The surface this binder covers is mostly helical, with basic side chains beside a stretch of leucines and aromatic rings that continues into a short loop. It belongs to small ribosomal subunit protein bS16 from Bacteroidota.

Target sequence: MAVKIRLQRHGSKKRPFYFIVVADARAPRDGKFIQKIGTYNPLGQPTAVQLDRQKALDWLQKGAQPTDTVRKILSYKGVLYLKHLLRGVSLGLFDEATAMSKFQKWHEEHEGSIRKKQEEAARARRPRKPMAPRRTEQKEEGN

Starting minibinder, 69 residues: FEDFLRRYRRLLREGMDRRMLRYLEEMLDDYMFLIENGVDDFPVEEFREFTEMILEILERREEERRRRQ

Predicted starting complex, target first:
Amino acid sequence: MAVKIRLQRHGSKKRPFYFIVVADARAPRDGKFIQKIGTYNPLGQPTAVQLDRQKALDWLQKGAQPTDTVRKILSYKGVLYLKHLLRGVSLGLFDEATAMSKFQKWHEEHEGSIRKKQEEAARARRPRKPMAPRRTEQKEEGN
Amino acid sequence: FEDFLRRYRRLLREGMDRRMLRYLEEMLDDYMFLIENGVDDFPVEEFREFTEMILEILERREEERRRRQ
């Protein structure tokens, strides 16, 4: 029996919102599921993901197959990295202290990247102020 | 990434433990997925560094095994 981790659409037609769910591969995409492990809001500023990392890890270790979109989400939340770290410990390649140190470093750098994106999003949504093109911006990548 | 694949294939030919090869194989599959699907550069870079570390560990263990034989 194949088990998948996939997105289940909720919300309205113009404001989609997704549950991240574990479901039998034979079940309809938007039908019954075994367990909800998180949420994904693509319209958030920045895009919002809530994920139970431990539940995601447990299902991946049992052989659950994430869809491509979920696989990207798992990468973004560090679950794929943590999976390989813990498995390396299990195989005796390095100790748990090393694995946790590497994950902590990843987490701190990831939080920095998210904070930067949040600051940019907040600037773009500032209340009505005179737009002063006198700011010298060499090049903006279309943030 | 081609370098990682070449090193993986060498370890496979040398008869490294199946569990270690499976681990490395799954790691390389995730790495290739991240590159091909345009995931944020930060996760890709950290994953590259980790993959390199694992390959170095496994290559050293295989080298030591051959010298003990």
């Amino acid at each position: 029996m194949a088990v998948k981790i996939r997105l289940q659409r909720h919300g309205s037609k113009k404001r989609p919102f997704y549950f991240i769910v574990v479901a039998d591969a034979r079940a309809p995409r938007d039908g019954k599921f075994i367990q909800k492990i998180g949420t994904y809001n693509p319209l958030g500023q920045p895009t919002a993901v809530q994920l139970d990392r431990q539940k995601a890890l447990d299902w991946l270790q049992k052989g659950a197959q994430p869809t491509d979109t979920v696989r990207k989400i798992l990468s973004y939340k560090g679950v794929l990295y943590l999976k390989h770290l813990l498995r390396g410990v299990s195989l005796g390649l390095f100790d748990e202290a090393t694995a946790m140190s590497k994950f902590q470093k990843w987490h701190e750098e990831h939080e920095g990247s998210i904070r930067k994106k949040q600051e940019e999003a907040a600037r773009a949504r500032r209340p009505r102020k005179p737009m002063a093109p006198r700011r010298t911006e060499q090049k903006e990548e279309g943030n | 990434f081609e370098d990682f694949l070449r090193r993986y294939r060498r370890l496979l030919r040398e008869g490294m433990d199946r569990r270690m090869l499976r681990y490395l194989e799954e790691m390389l599959d995730d790495y290739m997925f991240l590159i091909e699907n345009g995931v944020d550069d930060f996760p890709v870079e950290e994953f590259r560094e980790f993959t390199e570390m694992i390959l170095e560990i496994l290559e050293r263990r295989e080298e030591e095994r051959r010298r003990r034989q």

The binder meets the target mainly through its second and third helices. All structures and binding effects here are computed by a model, not measured. Each candidate adds mutations to the incumbent, the best design so far, and is judged against it.

Q: What does V39M/E46A do to the starting design?

A: The pair is superior by the score and becomes the incumbent. In the binder's loop, V39 only grazes target S75, whereas M39 rests against target Y76. On helix 3, A46 gives up most of the glutamate's contact with target W106 but removes a negative charge near target E109. Better packing, less repulsion or both could be responsible.

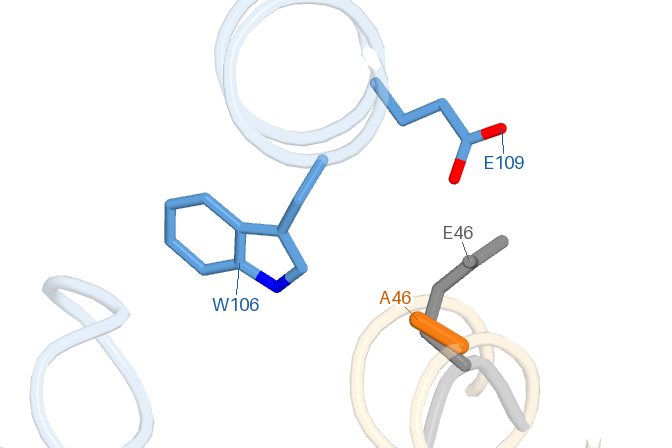
E46A is shown near W106 and E109, with the old side chain gray, the new one orange and target residues blue. Here and below, any dashes link polar atoms that lie close in one sampled model; some don't hold up in repeat predictions, and the text doesn't count them.

Q: How does E26D/D29Y/D30W/M39V fare?

A: It is far inferior by the score. Binder D26 keeps the salt bridge to target R87, but Y29 loses the one to target R71. Binder W30 trades bridges to target R71 and K83 for contacts with S75, L80 and Y81, and V39 lets go of target Y76. Lost charge pairing is a plausible cause, though no mutation is isolated.

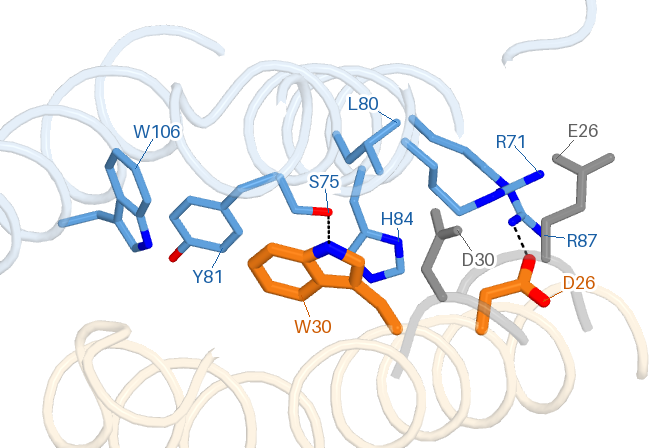
D30W and E26D appear with target residues including R71, S75, H84 and R87.

Q: What happens with D30Q/I54Y?

A: This is computed to be strongly unfavorable. In the incumbent, D30 pairs with target R71 and K83, and I54 lies against target L93 and F94. The candidate cannot be placed reliably on the target, so contacts cannot say whether lost charge or added bulk is to blame.

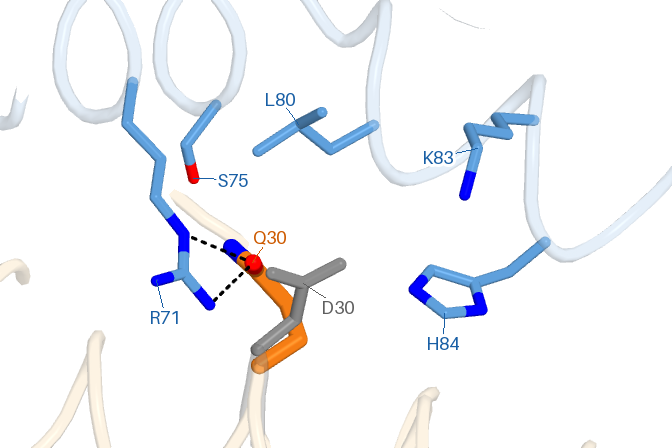
D30Q is shown among target R71, S75, L80, K83 and H84.

Q: And Y23K on its own?

A: By the score, it is far inferior. Binder Y23 hydrogen-bonds to the backbone of target H84 and nestles among H84, R87, G88, L91 and L93. With lysine, no dependable binding arrangement emerges. Presumably a flexible, positive chain cannot replace a broad ring beside leucines and an arginine.

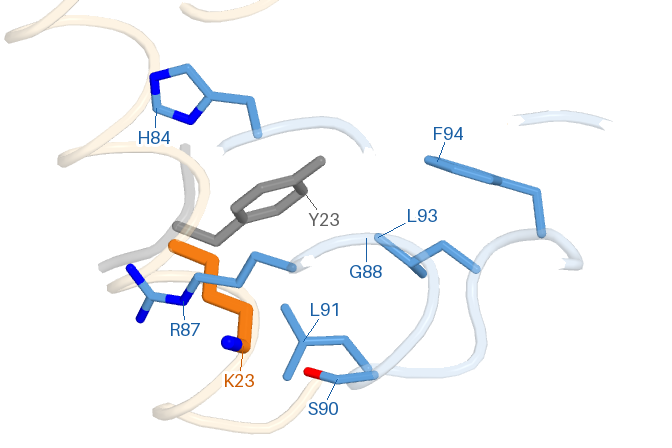
Y23K is laid onto the earlier design's pose, near target H84, R87, L91 and L93.

Q: What is the effect of L34Y/I57L?

A: The pair is computed to be unfavorable. Binder L34 hardly reaches target S75, while Y34 presses against it and adds a hydrogen bond. Binder position 57 skims target L93 either way. These contacts do not explain the decline.

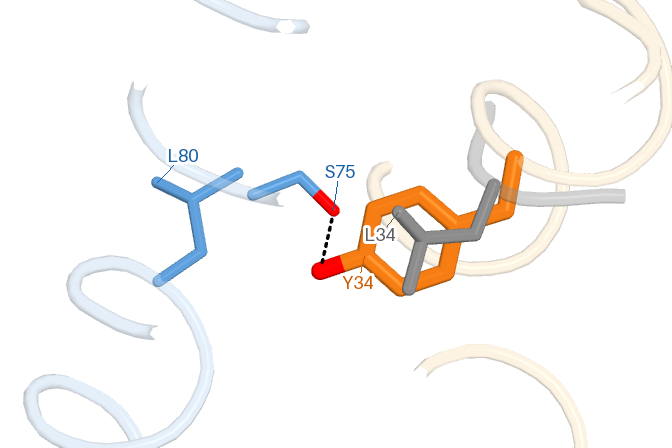
L34Y is shown beside target S75 and L80.

Q: How does L34V/F50N/I54L/I57V compare?

A: It comes out far inferior by the score. Binder F50 sits among target Y81, H84, L85 and F94, a patch that N50 only brushes. Binder L54 keeps target L93 but loses F94, V57 gains contact with L93, and V34 stays marginal. A small polar group in a largely nonpolar patch is the likeliest problem, although the other mutations may contribute.

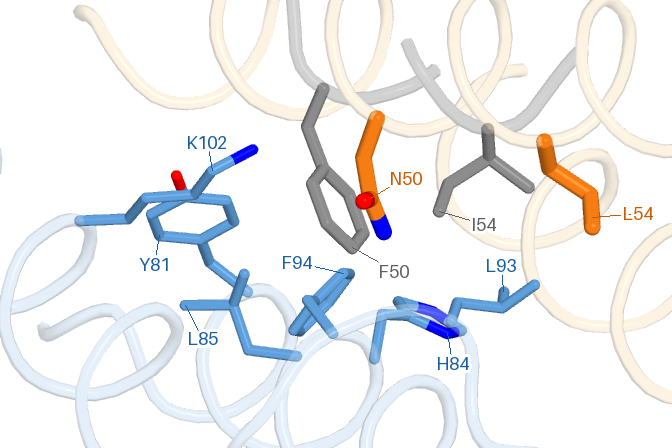
F50N and I54L appear with target Y81, H84, L85, L93, F94 and K102.

Q: What about F50L alone?

A: It is computed to be about neutral, and the incumbent stays. Leucine reaches the same target residues, Y81, H84, L85 and F94, and binder I57 settles against target L93. The site appears to accept a hydrophobic side chain without an aromatic ring.

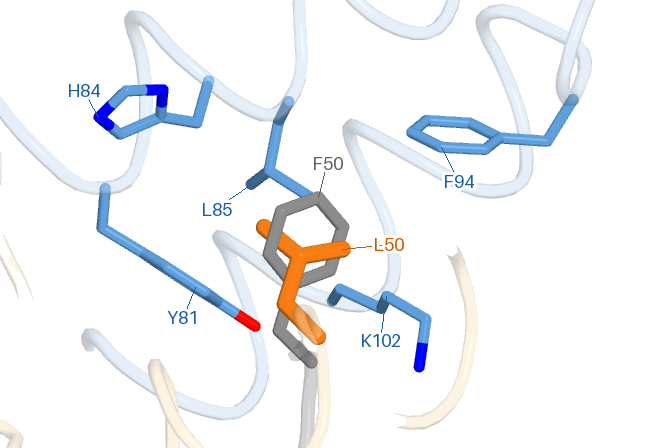
F50L is shown with target Y81, H84, L85, F94 and K102.

Q: Where does R22Y/L34Y/M53T/R61F land?

A: This candidate is far inferior by the score. Binder T53 exchanges packing against target F94 and K102 for a hydrogen bond to Y81, and F61 loses the arginine's hydrogen bond to the target G92 backbone. Binder Y34 meets target S75, while Y22 finds no lasting partner. The whole binder shifts, gaining some contacts but pulling its F47 off target Y81 and H84. That rearrangement may underlie the loss.

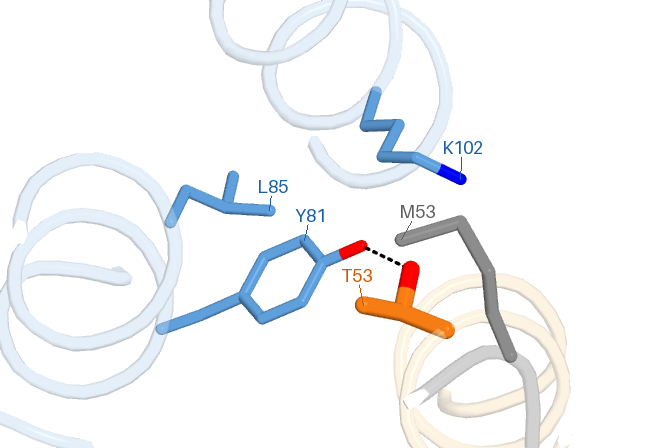
M53T is shown near target Y81, L85 and K102, with the old binder laid onto the new pose.

Q: What does I54V change?

A: The score is essentially level, so I54 remains. The shorter valine retains only light contact with target L93 and F94, suggesting that close packing here is not critical.

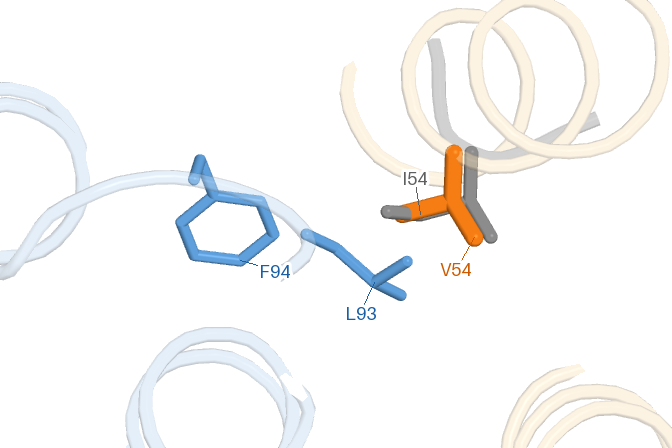
I54V is shown next to target L93 and F94.

Q: How does M20E/M27I/E49D/R61K perform?

A: It roughly ties with the incumbent and is not adopted. Binder E20 loses most of the methionine's contact with target L91 and L93, and K61 drops the hydrogen bond to target G92. Binder I27 still lies against target H84, and position 49 goes from faint contact to none. These positions seem tolerant, though opposing effects could cancel.

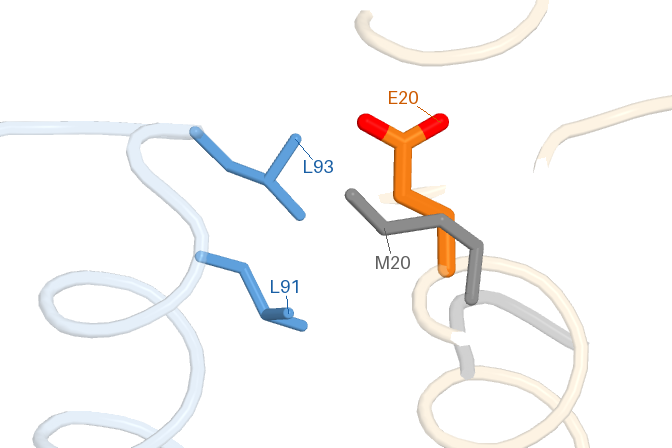
M20E appears beside target L91 and L93.

Q: What comes of Y23M/D30Q?

A: The computed effect is strongly unfavorable. Binder M23 keeps target R87, G88 and L91 but loses L93 and H84, including the backbone hydrogen bond. Binder Q30 hydrogen-bonds to target R71 and S75 but, being neutral, forms no salt bridges. Either loss could account for the result.

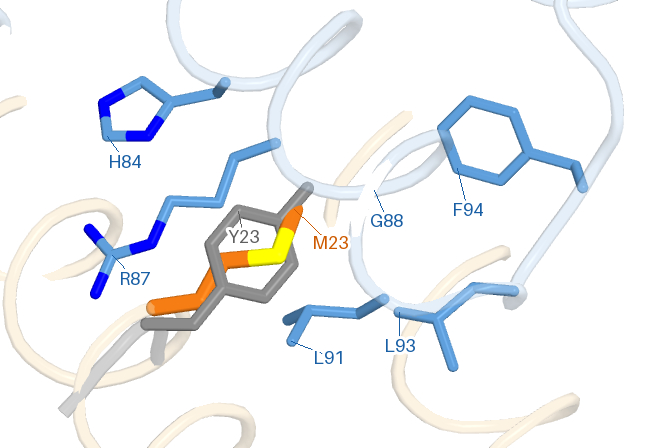
Y23M is shown with target H84, R87, G88, L91, L93 and F94.

Q: And R19N?

A: It makes little difference by the score and is left behind. Binder R19 leans on target L91, which the shorter asparagine scarcely reaches, so that contact probably contributes little.

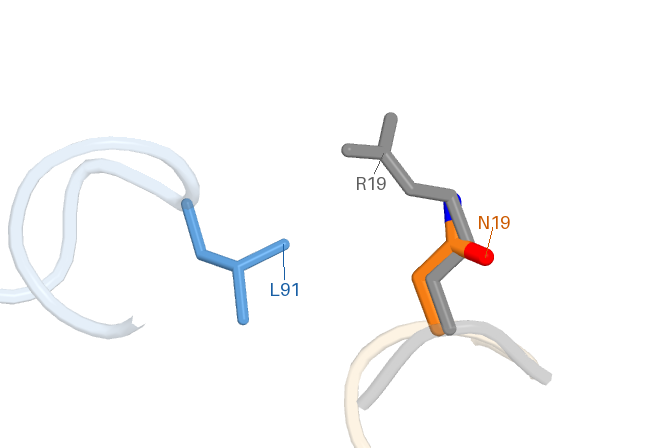
R19N is shown beside target L91.

Q: What does D30Y do by itself?

A: It is far inferior by the score. Tyrosine hydrogen-bonds to target S75 and touches L80, but gives up the aspartate's salt bridges to target R71 and K83 and its hydrogen bond to H84. Binder F33 also leaves target D68. This single mutation suggests that the basic site prefers a small acid, consistent with the candidates carrying W30 or Q30.

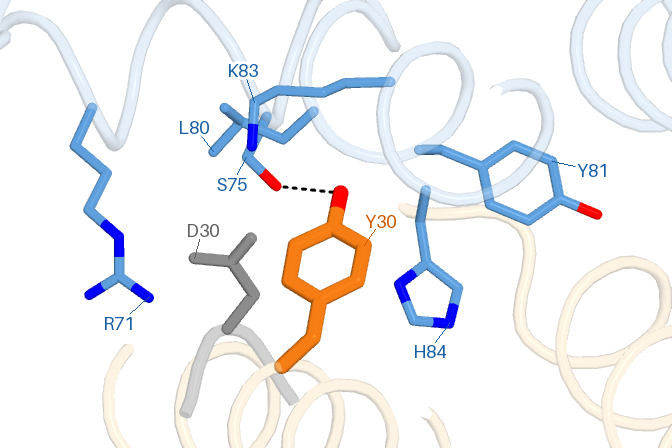
D30Y appears among target R71, S75, L80, Y81, K83 and H84.

Q: How does P43V fare?

A: It is computed to be favorable and is carried forward. Early in binder helix 3, P43 makes only glancing contact with target W106, whereas V43 sits against target S75. The new packing may help, as may freeing the backbone from proline's constraints.

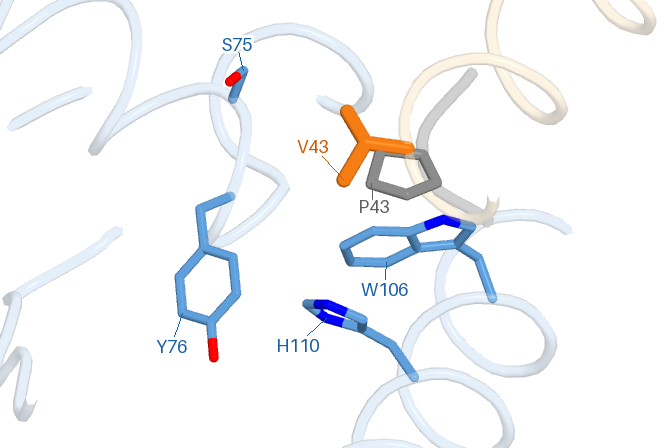
P43V is shown with target S75, Y76, W106 and H110.

Q: What happens with E26S/M27I/F42D/F50L?

A: Superior by the score, this candidate becomes the incumbent. Binder D42 sheds the ring's packing against target W106 and E109, keeps a backbone hydrogen bond to W106 and adds a hydrogen bond to H110. Binder I27 firms up a contact with target H84 that is faint in the previous incumbent. Meanwhile, binder S26 loses the bridge to target R87, and L50 covers just target Y81 and F94. The bond to H110 is a possible explanation, but no single mutation can take the credit.

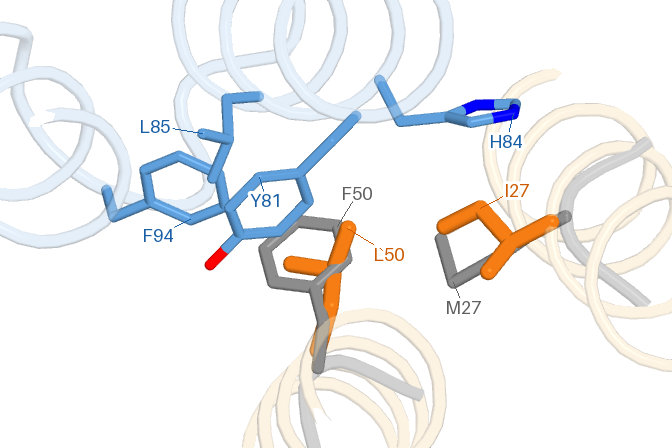
F50L and M27I appear with target Y81, H84, L85 and F94.

Q: What is the effect of L50K?

A: It is computed to be strongly unfavorable. Lysine keeps target Y81 and forms a salt bridge to E109, but abandons F94. As with the candidate carrying N50, the likely cost is lost hydrophobic packing, which the new ion pair apparently cannot repay.

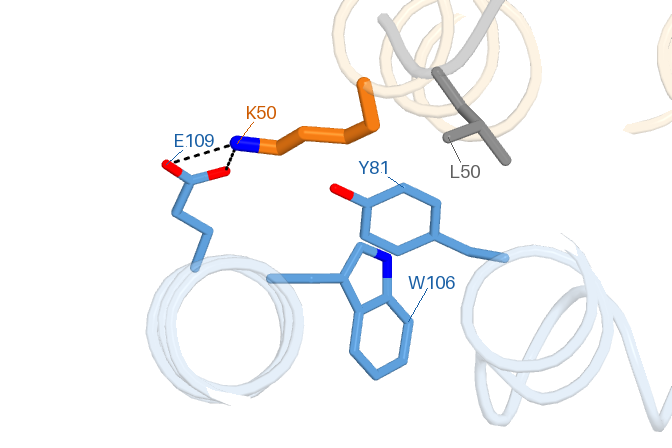
L50K is shown near target Y81, W106 and E109, with the old binder laid onto the new pose.

Q: How does D40P/R65M compare?

A: It is on a par with the incumbent, which stays. In the binder's loop, P40 makes fuller contact with target Y76 than D40 does, with no evident benefit. Binder position 65 has no stable partner before or after.

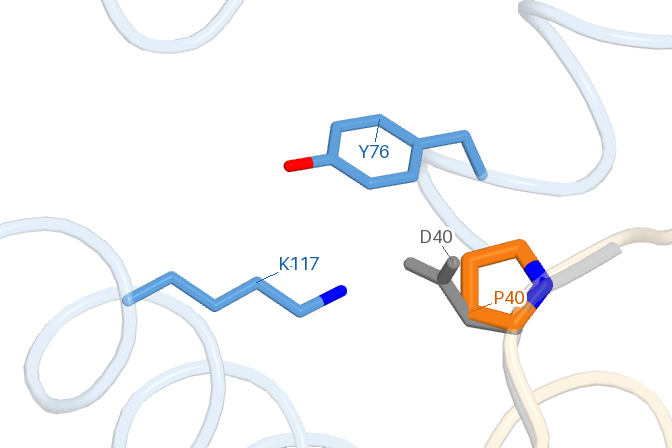
D40P is shown with target Y76 and K117.

Q: What does V43Y do?

A: It is inferior by the score. Tyrosine keeps target S75, extends to Y76, W106 and H110, and hydrogen-bonds to H110. However, binder D42 loses its hydrogen bonds to target W106 and H110, and binder M39 leaves target K72. The large ring seems to gain contacts at its neighbors' expense.

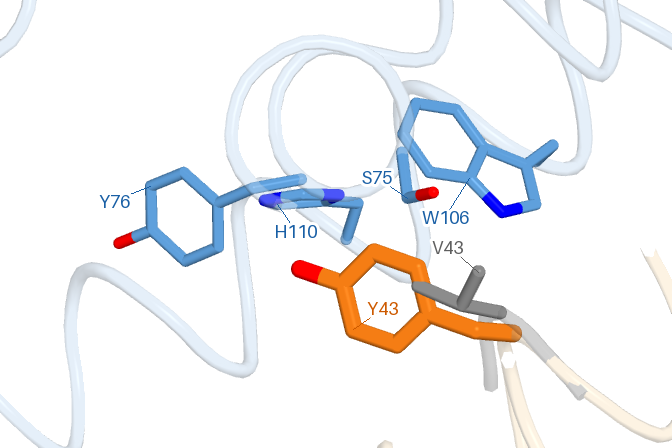
V43Y appears among target S75, Y76, W106 and H110.

The best design overall carries E26S/M27I/V39M/F42D/P43V/E46A/F50L. It is far superior to the start by the score, and its interface is predicted with confidence.

Final sequence: FEDFLRRYRRLLREGMDRRMLRYLESILDDYMFLIENGMDDDVVEAFRELTEMILEILERREEERRRRQ

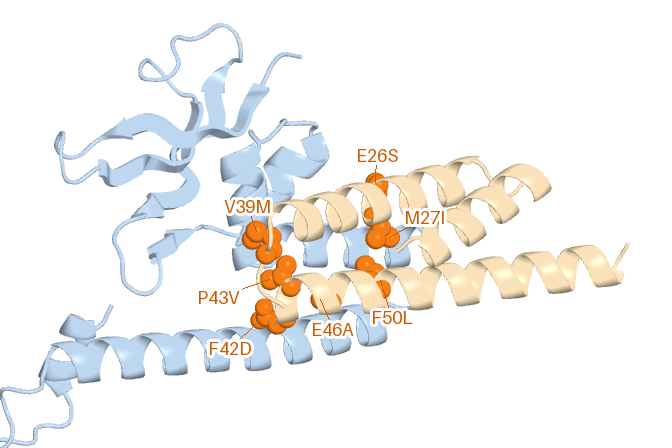
The final complex shows the target in pale blue and the binder in pale orange, with side chains that differ from the start as orange spheres.

Against this target, the predictions favor three main anchors on the binder. Position 23 suits a tyrosine, which packs from target H84 to L93 and hydrogen-bonds to the backbone. Position 30 suits an aspartate facing target R71 and H84. Position 50 needs a hydrophobic side chain, leucine or phenylalanine, against target Y81 and F94. Binder F33 and F47 also pack in the modelled interface, though their importance is untested.

Around the binder's loop and the start of helix 3, the predictions favor a compact valine at 43. M39, D42 and A46 are supported only as parts of combinations, as are S26 and I27 on helix 2. Binder positions 19 and 54 tolerate the smaller asparagine and valine, respectively.

The predictions argue against lysine at binder position 23, aromatic or other neutral replacements at 30, polar or charged residues at 50, and tyrosine at 43 and perhaps 34. Extra contacts are no assurance of stronger predicted binding, especially when they displace existing salt bridges, hydrogen bonds or hydrophobic packing.